Scientist: The target is a DUF3850 domain-containing protein from Vibrionaceae, with this sequence: MKNHMLKIEAQFLTAVLAGKKPFEIRKNDRGYEVGDLVMMSDGSRWAKGKIGYITDYAQKPGYVVFSLEDISGGGV

The starting minibinder has 83 residues: DNNLEQDGLSEEEEVEIVANVAAQLLPEAKKDKKQKPKLLRLIKALLTYMAYYIERNPGTPLGKEIKVKRKAYAKEAKKIAAQ

Predicted starting complex, target first:
Amino acid sequence: MKNHMLKIEAQFLTAVLAGKKPFEIRKNDRGYEVGDLVMMSDGSRWAKGKIGYITDYAQKPGYVVFSLEDISGGGV
Amino acid sequence: DNNLEQDGLSEEEEVEIVANVAAQLLPEAKKDKKQKPKLLRLIKALLTYMAYYIERNPGTPLGKEIKVKRKAYAKEAKKIAAQ
């Protein structure tokens, strides 16, 4: 089980923390797997979640969409 | 360290991908009984983001397009969830 540390733009992190974006679209260059932990930060705030489902049905080649479960967050 | 950047997608690009993924996942959720609960949770997450986009972009051409798609996909997701 891996921990992924990702950058995220503030507007998208706002949506994640508000419960409006419990998923991510990412280039699959890190071997994302179900059950992996994801930590995302915009430099000030952060969100953490667990990957629940992954699909490669994204329109952009080489990308995956994965759900985030048990989201928590915080920050300055 | 690597892949620390958001990949430079605009909000418009992201919601278009979200809508396309939701459309692709719906038939998968209908036919895969074992994965149905997880697929519906992801579809619901995608629909939630589409609604968030619509709320903030109601008069734009893309906002109107996403509104039509979300309505159709939400209806289909409800039918699948009831089966």

What does the site look like?

Colleague: Two binder helices lie across target strands bearing Phe23, Ile25 and Tyr53, with the target's Phe12, Lys20, Lys21 and Tyr57 around them. The binder's N-terminal loop reaches toward target Arg30. Every structure and binding outcome here is a computational prediction, and none comes from an assay.

Scientist: With the start as our reference, what happens on swapping binder Glu14 to Lys and Leu46 to Tyr?

Colleague: Glu14, in the first helix, touches target Phe12 and Ile25 and forms a salt bridge with target Lys21. Leu46, in the second, rests on target Phe23. The calculation strongly disfavors this design and finds no reliable placement for it. Charge repulsion or crowding by tyrosine could be responsible, but the swaps aren't separated.

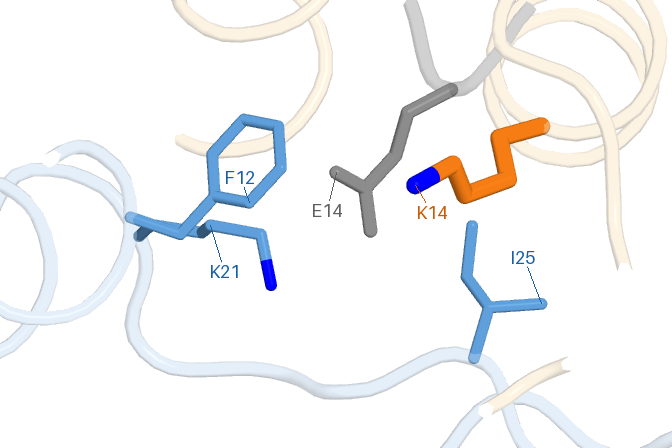
Glu14 to Lys near target Phe12, Lys21 and Ile25, with the old side chain gray, the new one orange and target residues blue. Dashes in these pictures mark polar contacts in a single prediction; the description keeps to bonds found in a majority of the models.

Scientist: What about Glu11 to Leu?

Colleague: Glu11, in the first helix, lies against target Phe12. The design comes out level with the reference. Leucine keeps that contact and adds target Gln11, but hydrogen bonds lost elsewhere may offset any benefit.

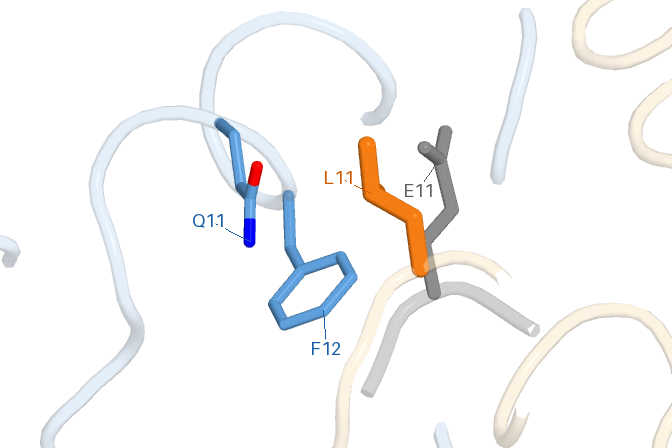
Glu11 to Leu beside target Gln11 and Phe12.

Scientist: And Asp7 to Gln?

Colleague: Asp7 is a loop residue with no steady partner on the target. The calculation has no real preference. Glutamine only grazes target Glu9, probably too lightly to matter.

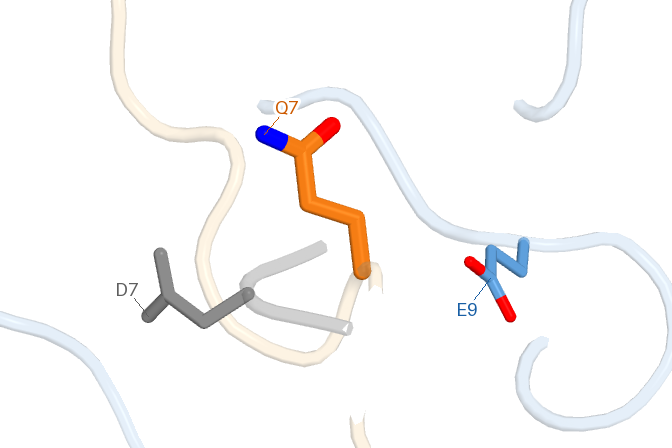
Asp7 to Gln near target Glu9, with the old binder overlaid on the new pose.

Scientist: How does Leu25 to Ser fare?

Colleague: Leu25, in the first helix, just brushes target Thr55. The outcome is essentially unchanged. Serine sits against target Tyr57, and a large nonpolar side chain appears unnecessary here.

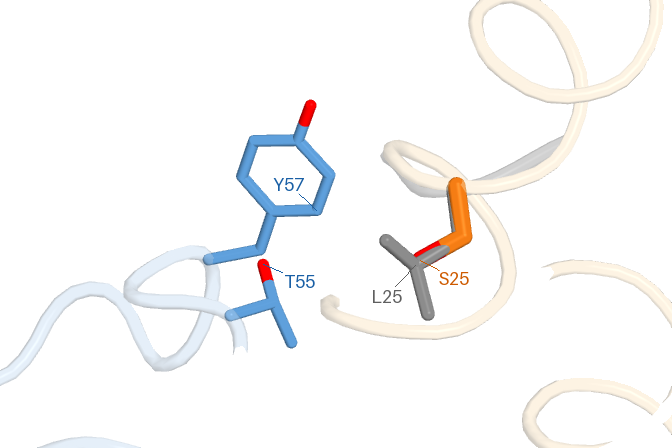
Leu25 to Ser with target Thr55 and Tyr57.

Scientist: What does Asn3 to Gln do?

Colleague: From the loop, Asn3 touches target Leu6 and Arg30 and hydrogen-bonds to target Asp29 and Tyr32. The swap is neither favored nor disfavored. Glutamine retains only a faint contact with target Arg30, suggesting those hydrogen bonds contribute little.

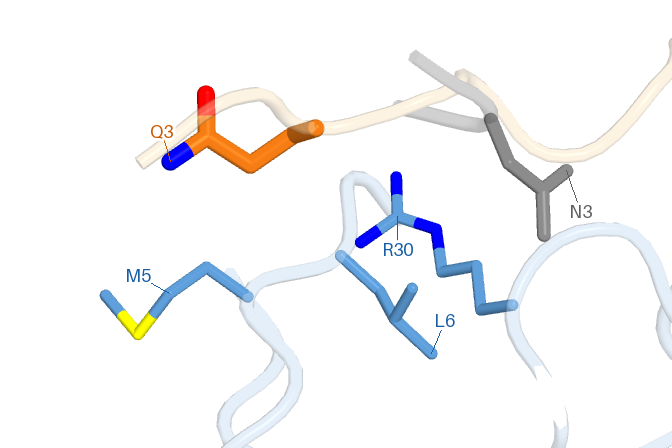
Asn3 to Gln near target Met5, Leu6 and Arg30, with the old binder overlaid on the new pose.

Scientist: And Tyr52 to Asn?

Colleague: Tyr52, in the second helix, covers target Ala15 and Lys20. This design is heavily disfavored. Asparagine makes no lasting target contact, likely because it lacks the ring's reach and broad surface.

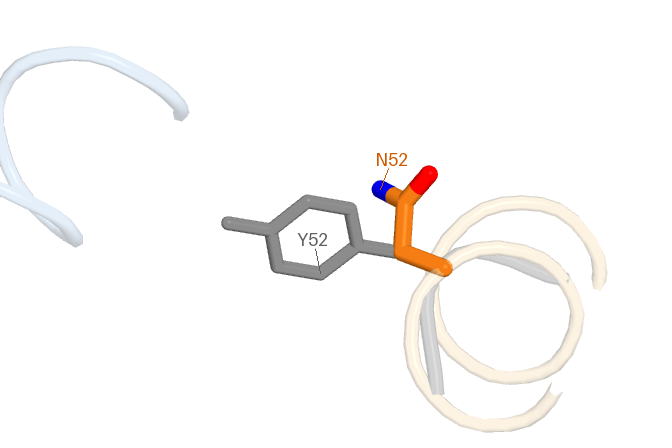
Tyr52 to Asn, with the old binder overlaid on the new pose and no target residue close enough to draw.

Scientist: Suppose Leu42 to Val comes with Tyr52 to Phe.

Colleague: Leu42, also in the second helix, meets target Tyr53 and Ser67, while Tyr52 meets target Ala15 and Lys20. The calculation disfavors the pair. Of those partners, valine keeps only Tyr53 and phenylalanine only Lys20. Trimming either side chain could explain the cost.

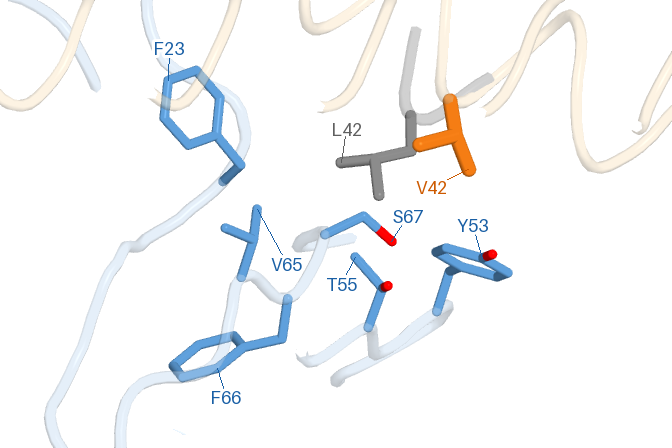
Leu42 to Val among target residues including Phe23, Tyr53 and Ser67.

Scientist: What about Asn2 to Glu with Asn20 to Asp?

Colleague: Asn2, in the loop, makes a backbone hydrogen bond to target Arg30, and Asn20, in the first helix, touches target Gln59. This design is favored and becomes the reference, carrying both swaps forward. Glu2 has no steady contact, Asp20 stays against target Gln59, and binder Tyr49 gains target Ala15. Added negative charge may suit the target's nearby basic residues, though the contacts don't settle the cause.

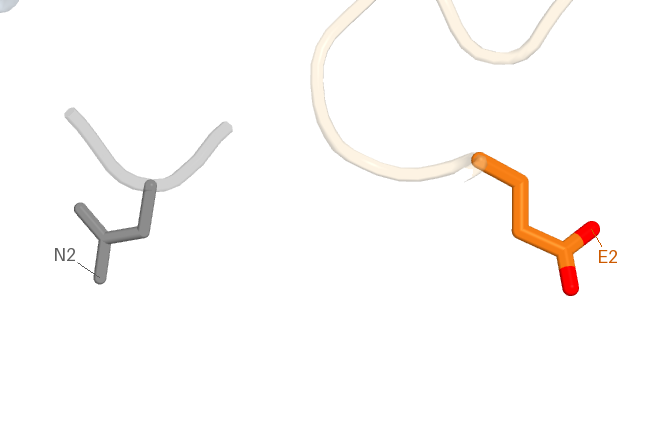
Asn2 to Glu, with the old binder overlaid on the new pose and no target residue near enough to show.

Scientist: How do Gly8 to Asn and Ala45 to Ser fare together?

Colleague: Gly8, in the loop, skims target Glu9, and Ala45, in the second helix, sits on target Pro22. The pair is disfavored. Both contacts persist, so they don't explain it. Losing glycine's flexibility or putting a hydroxyl against the nonpolar proline might be costly.

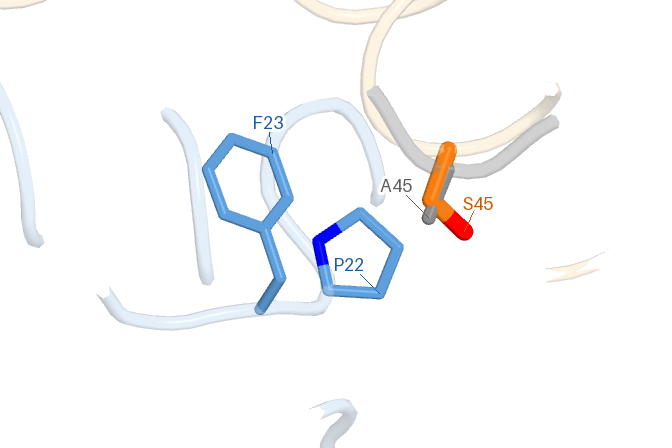
Ala45 to Ser beside target Pro22 and Phe23.

Scientist: And Thr48 to Glu?

Colleague: Thr48, in the second helix, leans on target Lys20. The calculation disfavors this swap. Glutamate only brushes target Gly19 and Lys20, forming no salt bridge, and binder Tyr49 loses its backbone hydrogen bond to that lysine. A close fit seems to matter more here than opposite charge.

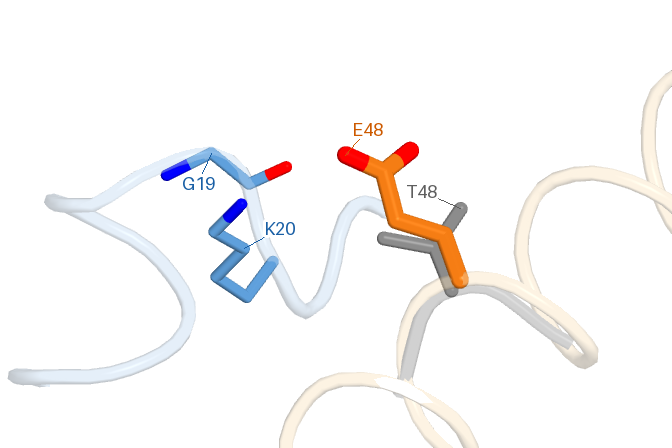
Thr48 to Glu near target Gly19 and Lys20.

Scientist: What happens with Tyr49 to Asp?

Colleague: Besides that backbone bond, Tyr49 contacts target Ala15, Lys21 and Phe23. The design is disfavored by a wide margin. Aspartate forms a salt bridge with target Lys21 and still touches Phe23, but the binder shifts, and its Glu11 and Glu14 leave target Phe12. A charge pair apparently cannot replace the ring's packing.

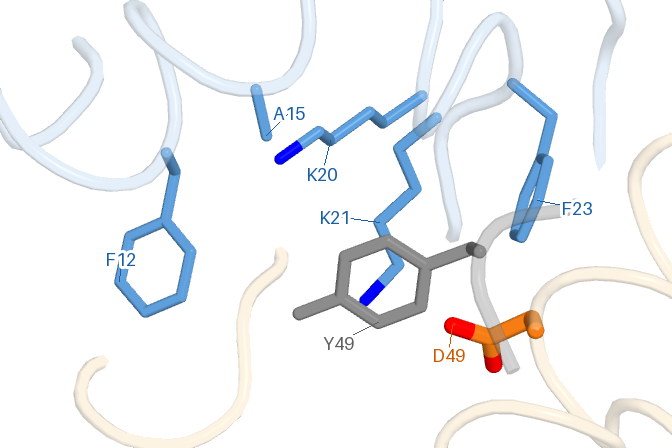
Tyr49 to Asp with target Phe12, Ala15, Lys20, Lys21 and Phe23.

Scientist: How about Glu14 to Gln?

Colleague: In this reference, Glu14 touches target Phe12 and Lys21, forming a salt bridge with the lysine. The calculation favors the swap, which joins the reference. Glutamine hydrogen-bonds to target Lys21 and lies against Phe12 and Ile25. Beside those nonpolar groups, a neutral amide probably sheds water more easily than a charged side chain does.

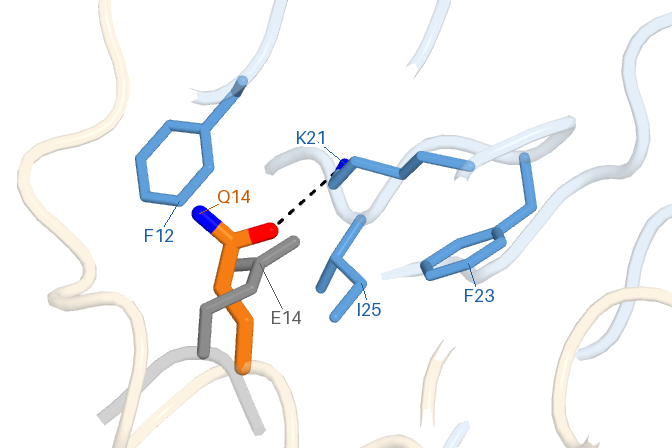
Glu14 to Gln among target Phe12, Lys21, Phe23 and Ile25.

Scientist: What if we restore position 2, with Glu2 to Asn?

Colleague: Glu2 has no steady target partner. The result is about even, so the reference keeps glutamate. Asparagine makes only glancing contact with target Arg30. This suggests that Asn20 to Asp supplied the earlier pair's advantage.

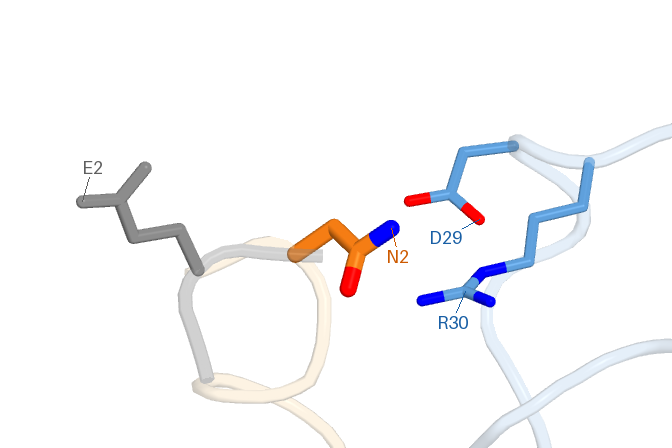
Glu2 to Asn near target Asp29 and Arg30, with the old binder overlaid on the new pose.

Scientist: And Leu39 to Ile?

Colleague: Leu39, in the second helix, rests against target Tyr53. Isoleucine is favored, making this design the reference. It keeps that contact, while binder Gln35 gains target Tyr53, binder Val21 gains target Val65, and binder Tyr49 makes its backbone bond with target Lys20. Branching nearer the backbone may seat the helices more snugly.

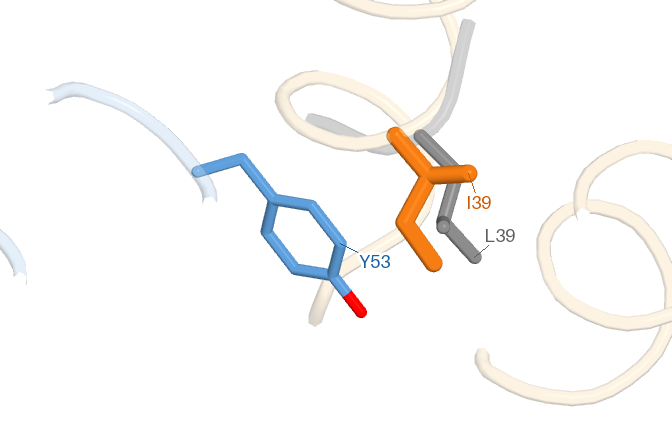
Leu39 to Ile beside target Tyr53.

Scientist: What does Leu9 to Phe do?

Colleague: Leu9, in the loop, touches target Ile25 and Lys60. The calculation treats the two designs about alike, so leucine stays. Phenylalanine keeps both partners and adds target Tyr63, but the extra contact seems to be worth little.

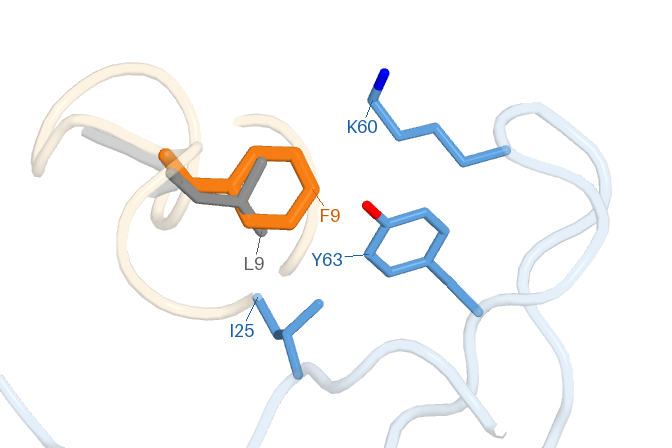
Leu9 to Phe with target Ile25, Lys60 and Tyr63.

Scientist: And Tyr49 to Glu?

Colleague: Tyr49 lies across target Lys21 and Phe23, with its backbone bonded to that of target Lys20. This swap is strongly disfavored. Glutamate keeps only the Phe23 contact, and binder Glu11 and Gln14 lose target Phe12. As with aspartate, an acid seems a poor substitute for the ring.

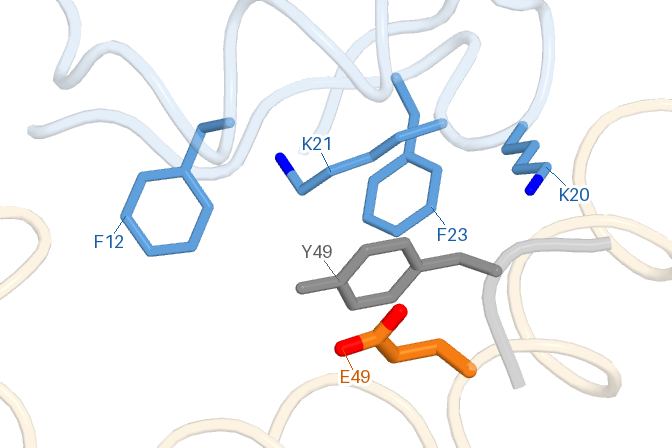
Tyr49 to Glu near target Phe12, Lys20, Lys21 and Phe23.

Scientist: Which design ranks highest overall?

Colleague: The one combining Asn2 to Glu, Glu14 to Gln, Asn20 to Asp and Leu39 to Ile. It is strongly favored over the start, and its interface is confidently predicted. Its sequence is: DENLEQDGLSEEEQVEIVADVAAQLLPEAKKDKKQKPKILRLIKALLTYMAYYIERNPGTPLGKEIKVKRKAYAKEAKKIAAQ

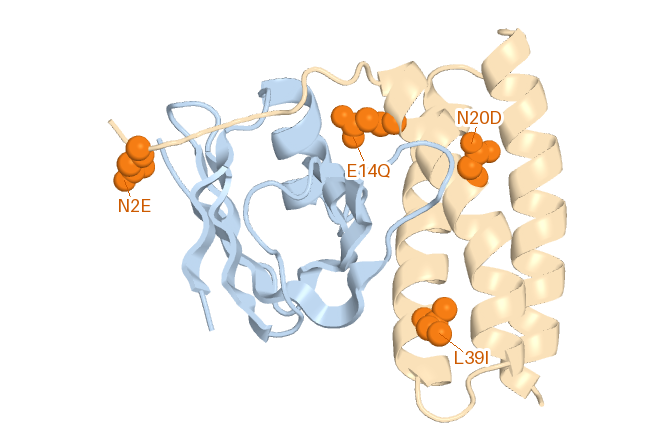
The final complex, with the target pale blue, the binder pale orange and side chains that differ from the start as orange spheres.

Scientist: So what does this target want from a binder?

Colleague: The predictions favor tyrosines at binder positions 49 and 52, covering target Ala15, Lys20, Lys21 and Phe23. They prefer neutral Gln14 beside target Lys21, branched Ile39 against target Tyr53, compact Thr48 by target Lys20, and probably an acid at binder position 20. The binder's nonpolar Leu42, Ala45 and Leu46 look worth keeping, though that evidence comes only from paired swaps. Binder positions 2, 3, 7, 9, 11 and 25 tolerate the alternatives tried. The calculation argues against acids at 48 or 49, despite the neighboring target lysines, and against a short polar side chain at 52.